Designing a minibinder for a Streptomyces DUF5133 domain

A helical tyrosine is the landmark of this site on the DUF5133 domain-containing protein from Streptomyces. Around it lie aspartates, small nonpolar residues, an arginine-bearing loop and the target's N-terminal strand.

Target sequence: MLMAHPAILRNLVQEYDTLRILDAGNSDGEVRQRMDDISYTLCVATGTRDIDAALIAARHQLPGARPEDDSLLTA

Starting binder, 92 residues: SNNTVEEEFYEDDDGNDTLILKNTDENGTYYAKFIKLKDGTLILAFADDEDDDFETVDFPGKKPRALEITKDKITILLPSGDILVLAKVDDQ

Predicted complex (target, then binder):
Amino acid sequence: MLMAHPAILRNLVQEYDTLRILDAGNSDGEVRQRMDDISYTLCVATGTRDIDAALIAARHQLPGARPEDDSLLTA
Amino acid sequence: SNNTVEEEFYEDDDGNDTLILKNTDENGTYYAKFIKLKDGTLILAFADDEDDDFETVDFPGKKPRALEITKDKITILLPSGDILVLAKVDDQ
């Protein structure tokens, strides 16, 4: 299995999430273009078919990437 | 999910370095193909069976470039100018 370094993968996911929020609040073509570039990069980095699959794969590969893991202290 | 690593590396008739990786997820196995074209364009394609035609992933905008594809490493030039390396992480 070929994999990117976890720190790089985490940064890509975080940047994508930030841009997604910006795109939702602003129809800026430059933001959309960067999201498209990162989406393809994430698909390459995770070996997946689309951005939704890439984000799921990235979350499974990253230690401590799931916020719910910290919130499970309530149980 | 667990992964089973299986790869095939070859140079096609046009000189394109090509790497096929077998991946497994909760839906089963599939194949990812990475192709470095002569101009450095990286093509990513997928198939559910090794005998099936691969379907390319087509994204709008700039495609990342492949600087090198070998049987155990893919080196990619991102649109930002940064270098992304995908390398084997499991050495049993």

All structures and binding effects here are computed estimates that only experiments could confirm. Each design is made from, and compared with, the working design: the best so far, initially the starting binder. Mutations are always in the binder.

1. What does L78K+V85I+K88W do? Binder L78 rests against target T41, V85 grazes target M3 and A4, and K88 lies against target L2. Result: Predicted affinity falls. K78 still meets T41, I85 has no steady contact, and W88 covers target M1 and L2, while binder L86 loses target M3. The new charge or the bulky ring may disturb the fit, but their effects cannot be separated.

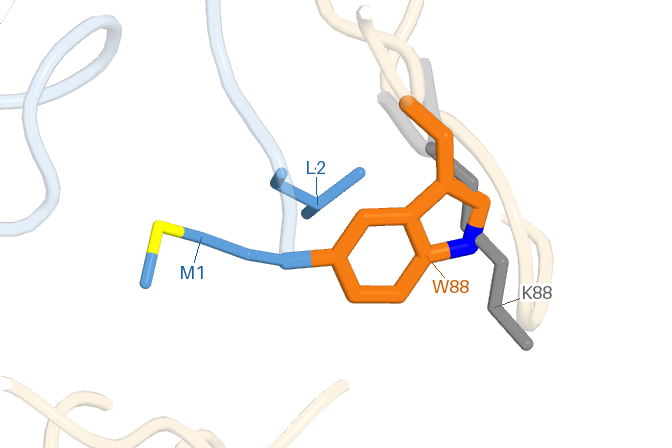
K88W beside target M1 and L2, with the old side chain gray, the new one orange and target residues blue. Throughout, dashed lines are the polar contacts of just the one model drawn; the description keeps to bonds found in a majority of the models.

2. How does N3Y+A47E+D48R fare? Binder N3 has no steady partner, A47 brushes target R49, and D48 forms a salt bridge with that arginine. Result: The combination is predicted to be neutral and is not kept. Y3 reaches target A57, H60 and Q61, hydrogen-bonding to the last, while E47 and R48 only skim R49. Elsewhere, binder E7 and E26 gain contacts, Y30 loses a hydrogen bond, and L42 and L44 leave target V44. Gains may offset losses, including the salt bridge.

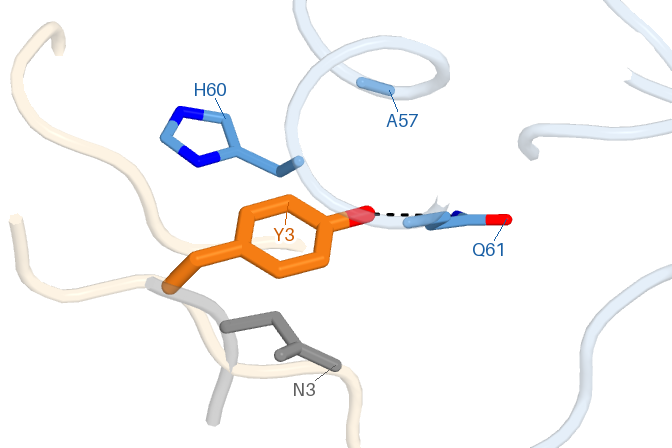
N3Y near target A57, H60 and Q61, with the old binder laid onto the new pose.

3. What follows from V57F+L78N+V85I? Binder V57 hardly reaches target Y40 and R49, L78 contacts target T41, and V85 grazes target M3 and A4. Result: Predicted affinity holds level, and the working design stays. F57 settles against target Y40, C43 and R49, N78 keeps T41, and I85 remains peripheral. Binder F59 loses C43, so the new ring may partly replace existing packing.

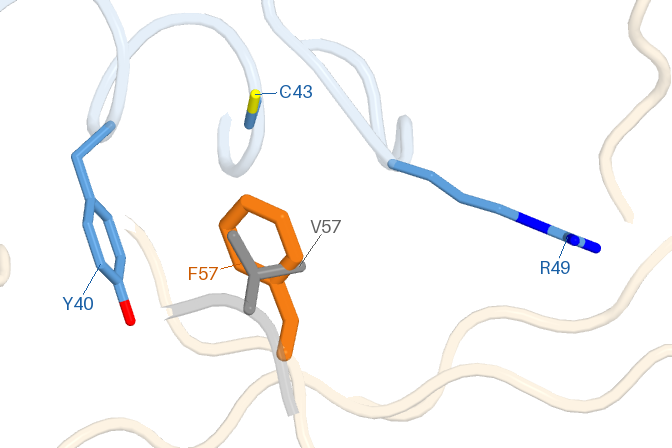
V57F beside target Y40, C43 and R49.

4. What happens with D48Y+K63W? Binder D48 pairs with target R49, and K63 lies against target Y40. Result: This is a far poorer predicted binder, with no reliable placement on the target. Design 2 gives up the same salt bridge at no net cost, so that loss may not be the whole explanation. Two large rings in place of charged loop residues could be hard to accommodate.

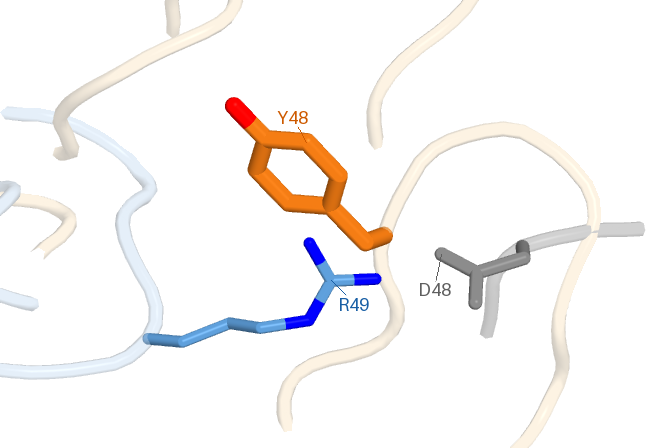
D48Y near target R49, with the variant laid onto the earlier design's pose.

5. What is the effect of F59Y alone? Binder F59, in a loop, packs against target S39, Y40 and C43. Result: The mutation is predicted to be harmless but brings no gain, and is not kept. Y59 touches the same residues, suggesting that the ring does the work and the hydroxyl adds little.

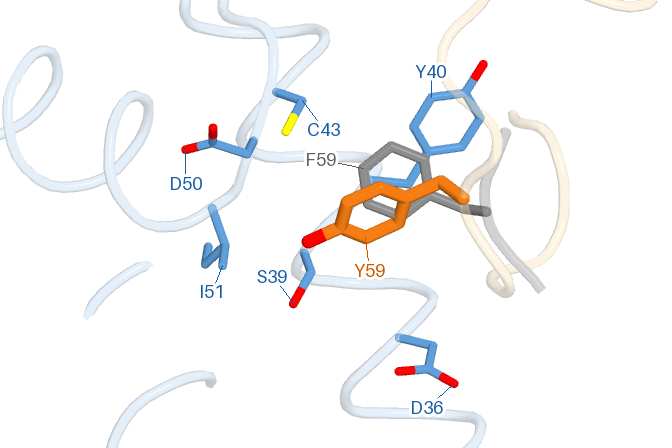
F59Y among target D36, S39, Y40 and C43.

6. How does F59L+K62I compare? Binder F59 spans target S39, Y40 and C43, while K62 only brushes target Q33 and D37. Result: The pair is predicted to be neutral, leaving the working design unchanged. L59 retains only Y40, and the backbone of I62 hydrogen-bonds to D37. That bond might compensate for the leucine's shorter reach.

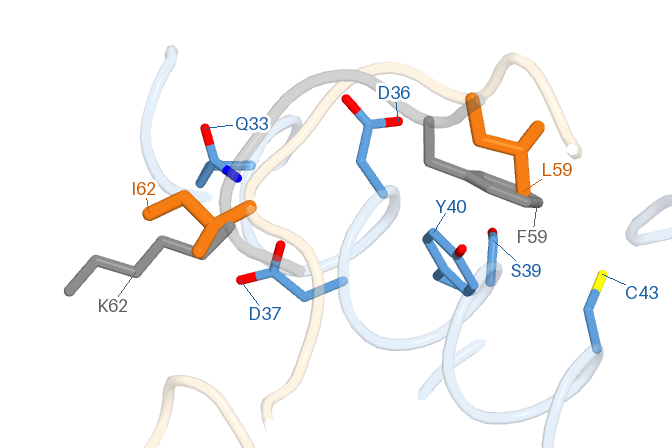
F59L+K62I along target Q33, D36, D37, S39, Y40 and C43.

7. What comes of L42M+F46Y? On one binder strand, L42 touches target V44 and F46 lies across target G47, T48 and R49. Result: The mutations are predicted to be deleterious. M42 keeps V44 and adds a backbone hydrogen bond to target Y40, but Y46 holds only R49. The hydroxyl may keep the ring from lying close to the target loop, although the methionine could also contribute.

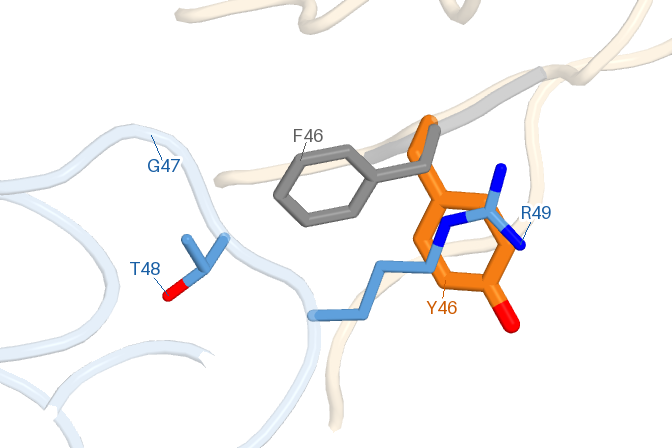
F46Y beside target G47, T48 and R49.

8. What does F46Q+G61L+L78H do? Binder F46 covers the target's G47 to R49 loop, G61 grazes target D37, and L78 meets target T41. Result: Predicted affinity falls steeply, and no trustworthy complex emerges. Glutamine removes a flat nonpolar surface, leucine restricts a flexible glycine position, and histidine puts a polar ring in place of a greasy side chain. Any of these could be responsible.

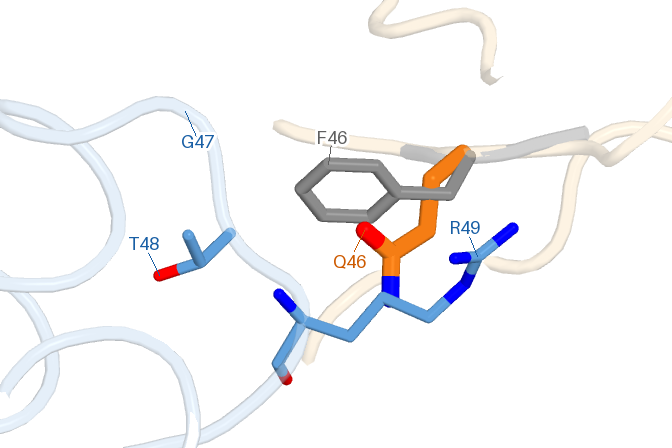
F46Q near target G47, T48 and R49, with the variant laid onto the earlier design's pose.

9. What about Y30K+K73L+P79Y? Binder Y30 hydrogen-bonds to the backbone of target G47 and leans on target R49. Binder K73 and P79 lightly touch target L2 and D37, respectively. Result: The set is predicted to be severely harmful, and its position on the target is uncertain. No contacts can be read to explain this. Replacing the proline might reshape a binder loop, but no mutation is isolated.

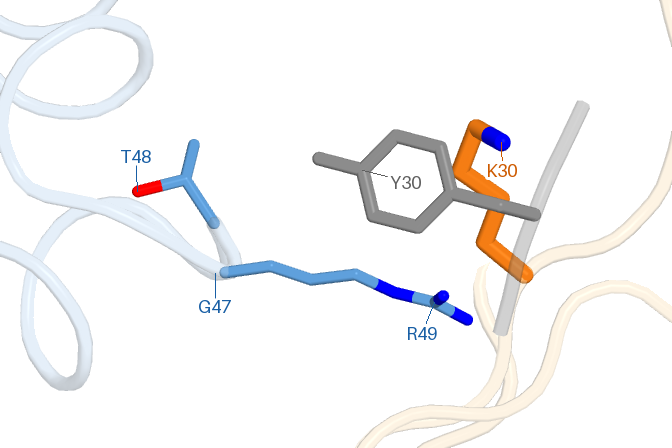
Y30K near target G47, T48 and R49.

10. How does F59M+V85N fare? Binder F59 contacts target S39, Y40 and C43, and V85 sits at the fringe by target M3 and A4. Result: Predicted affinity is essentially unchanged, so neither mutation carries forward. M59 preserves the phenylalanine's contacts and N85 stays marginal, though binder L86 loses M3. A long, flexible nonpolar chain apparently can stand in for the ring.

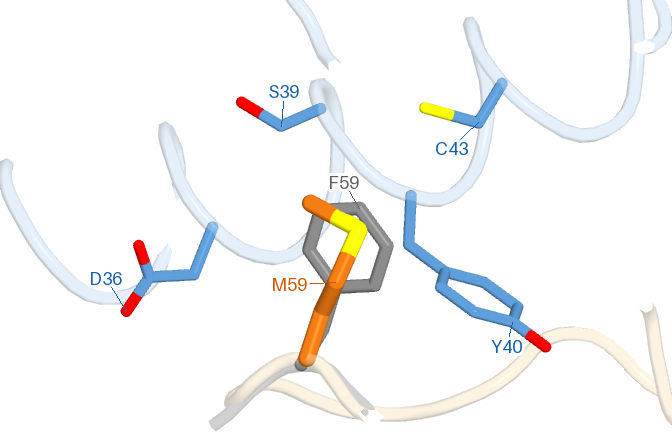
F59M among target D36, S39, Y40 and C43.

11. What is the effect of Y30R+L86M+K88V? Binder Y30 engages target G47 and R49, L86 nestles among target M3, A4 and A45, and K88 touches target L2. Result: This combination is predicted to be neutral and is set aside. R30 has no steady partner, V88 makes only glancing contact, and M86 packs against target L2, A4, V44 and A45. Binder F34 and V89 gain target L2 and M1, respectively. Either the Y30 contacts are dispensable or this repacking makes up for them.

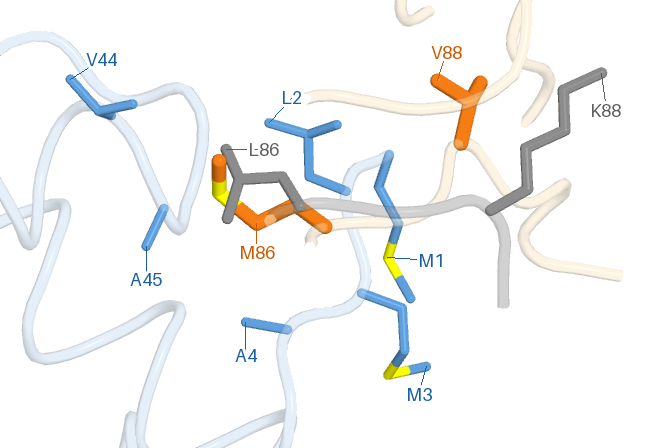
L86M+K88V beside target M1, L2, M3, A4, V44 and A45.

12. What happens with F46L+L84F? Binder F46 rests on target G47, T48 and R49, while L84 just reaches target A4, I8, T41 and A45. Result: The variant is a poorer predicted binder. L46 keeps the same partners and F84 packs more fully against its neighbors, so the contacts do not explain the decline. Leucine may cover the loop less well than a flat ring, or F84 may crowd its surroundings.

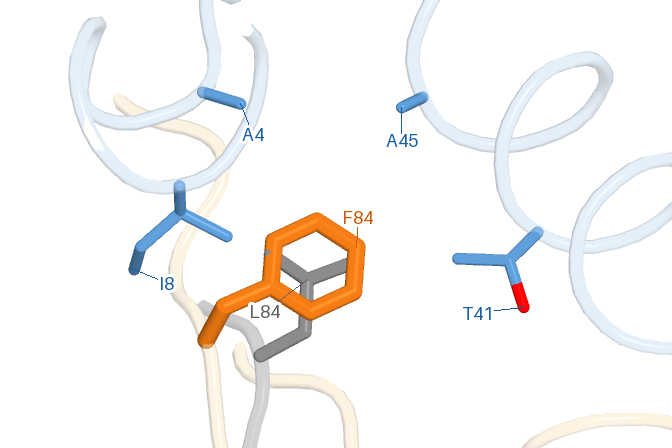
L84F among target A4, I8, T41 and A45.

13. How does I76Y compare? Binder I76 projects from a strand onto target V44. Result: Predicted affinity falls. Y76 still touches V44 and gains no new partner. This lone mutation suggests that a compact aliphatic side chain suits the valine better than a larger ring with a polar tip.

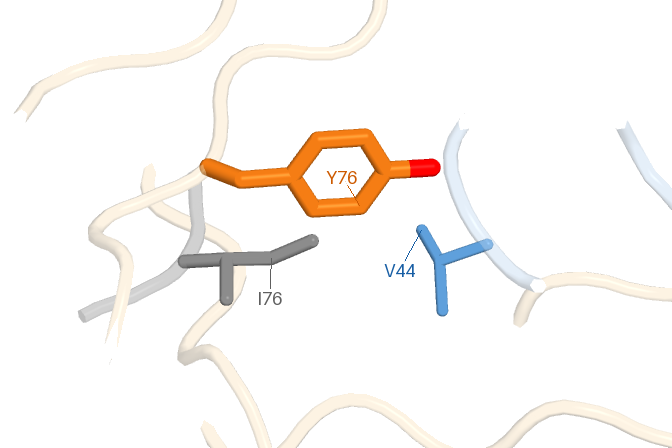
I76Y beside target V44.

14. What follows from P64S+A87T? Binder P64 packs against target Y40, and A87 pairs backbone to backbone with target M3. Result: The pair is predicted to be beneficial and becomes the working design. S64 hydrogen-bonds to Y40, while T87 keeps the backbone pairing. Serine supplies a polar partner for the tyrosine and threonine favors strand structure, so either could help. Elsewhere, binder N3 and E26 engage target H60 and binder E7 meets target L2, while Y30 loses its bond to target G47 and L42 and L44 leave target V44. Much of this rearrangement also occurs in design 2, so it probably does not explain the gain alone.

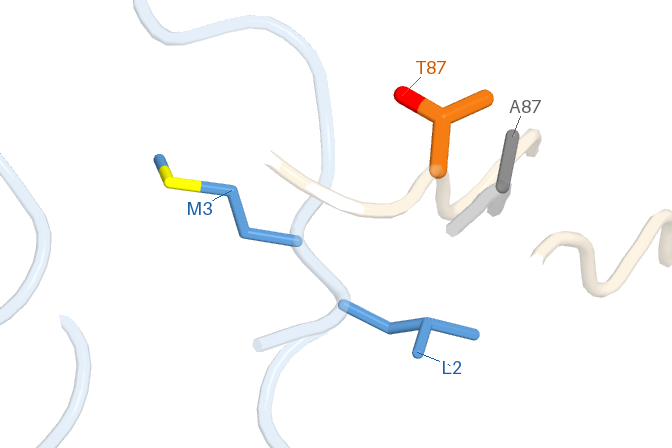
A87T beside target L2 and M3.

15. What does F59L do in this background? Binder F59 now contacts target Y40 and C43. Result: The mutation is predicted to be harmful. L59 keeps only Y40, and binder E26 loses its hydrogen bond to target H60. Leucine seems to lack the reach of phenylalanine, tyrosine or methionine. In design 6, K62I or the different background may mask that cost.

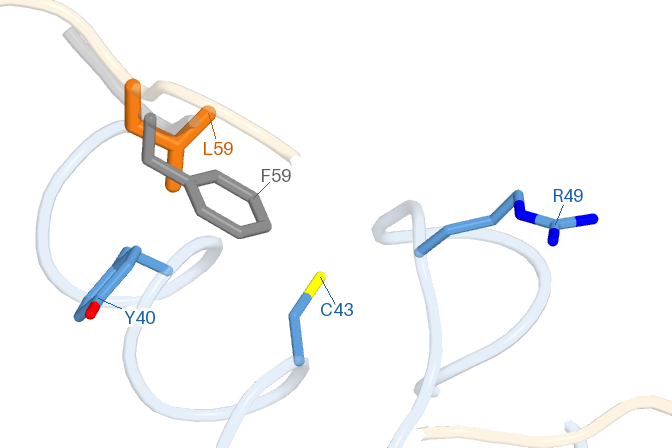
F59L near target Y40, C43 and R49.

16. And what does F59Y do here? Binder F59 again starts against target Y40 and C43. Result: The change is predicted to be neutral, and phenylalanine stays. Y59 retains that packing and adds hydrogen bonds to the backbone of target T48 and R49. These may only repay the cost of taking the polar groups out of water.

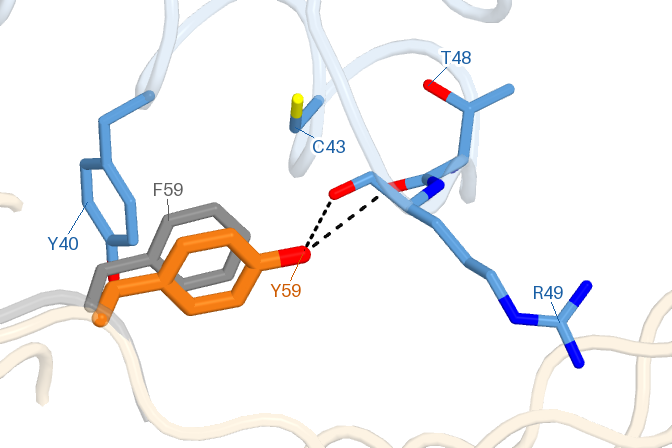
F59Y among target Y40, C43, T48 and R49.

17. How does L21V+V57F+K62Y fare? In the working design, binder L21 and V57 have no steady target contact. Binder K62 lies along target D36, D37 and Y40, forming salt bridges with the aspartates. Result: Predicted affinity rises, and all three mutations carry forward. V21 stays clear of the target, and F57 packs against target Y40, C43 and R49. Y62 keeps the lysine's packing partners and hydrogen-bonds to target Q33 and D37. Binder F59 trades C43 for target S39, and binder L44 regains target V44. Aromatic cover around Y40 plausibly outweighs the lost salt bridges, though no single mutation can be credited, and V57F also appears in the neutral design 3.

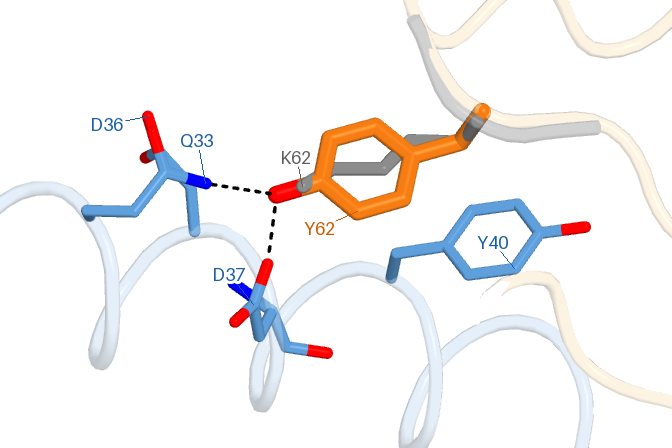
K62Y beside target Q33, D36, D37 and Y40.

18. What is the effect of V5T? Binder V5, on the first strand, packs against target M1. Result: This is a better predicted binder and becomes the working design. T5 keeps the packing and hydrogen-bonds to the M1 backbone. Elsewhere, binder N27 gains contacts with target A53 and I56, while binder E7 loses a bond to the backbone of target L2. Threonine probably suits this spot because it keeps valine's branched shape while offering a hydroxyl to the exposed backbone.

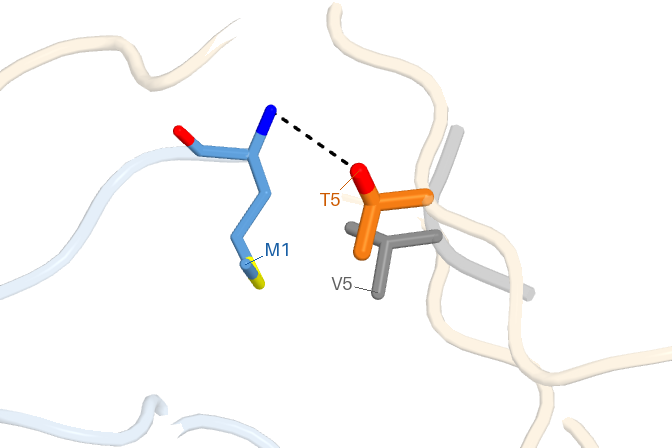
V5T beside target M1.

The best design overall is design 18, which carries V5T+L21V+V57F+K62Y+P64S+A87T. It is a far better predicted binder than the starting sequence, and its interface is modelled with confidence.

Final sequence: SNNTTEEEFYEDDDGNDTLIVKNTDENGTYYAKFIKLKDGTLILAFADDEDDDFETFDFPGYKSRALEITKDKITILLPSGDILVLTKVDDQ

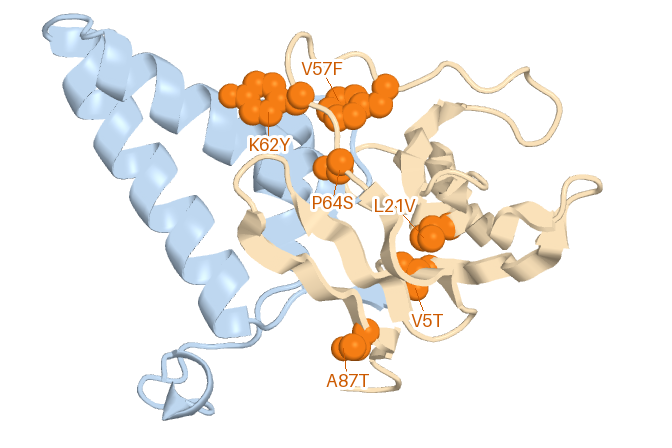
The whole final complex, with the target pale blue, the binder pale orange and side chains that differ from the start as orange spheres.

At the target's N-terminal strand, the predictions favor backbone pairing from binder T87 and V89, a small hydroxyl-bearing residue at binder position 5, and nonpolar packing on target L2 from binder L19, I74 and L86. Around target Y40, they favor aromatic side chains at binder positions 57, 59 and 62 and serine at 64, although the changes at 57, 62 and 64 all arrive with other mutations. Position 59 accepts tyrosine and, in the starting background, methionine.

The target's G47 to R49 loop appears best served by binder F46, since every design replacing it is a poorer predicted binder, though none changes it alone. Binder D48 supplies a salt bridge to R49 that may be replaceable, and binder N3, E26 and N27 extend the interface toward target A53, I56 and H60.

The predictions argue most directly against leucine at binder position 59 and tyrosine at 76, and more tentatively against bulky rings at 48 and 63 together. Added contacts do not by themselves raise predicted affinity: the modelled site favors side chains that fit its shape, with hydroxyls at selected polar spots.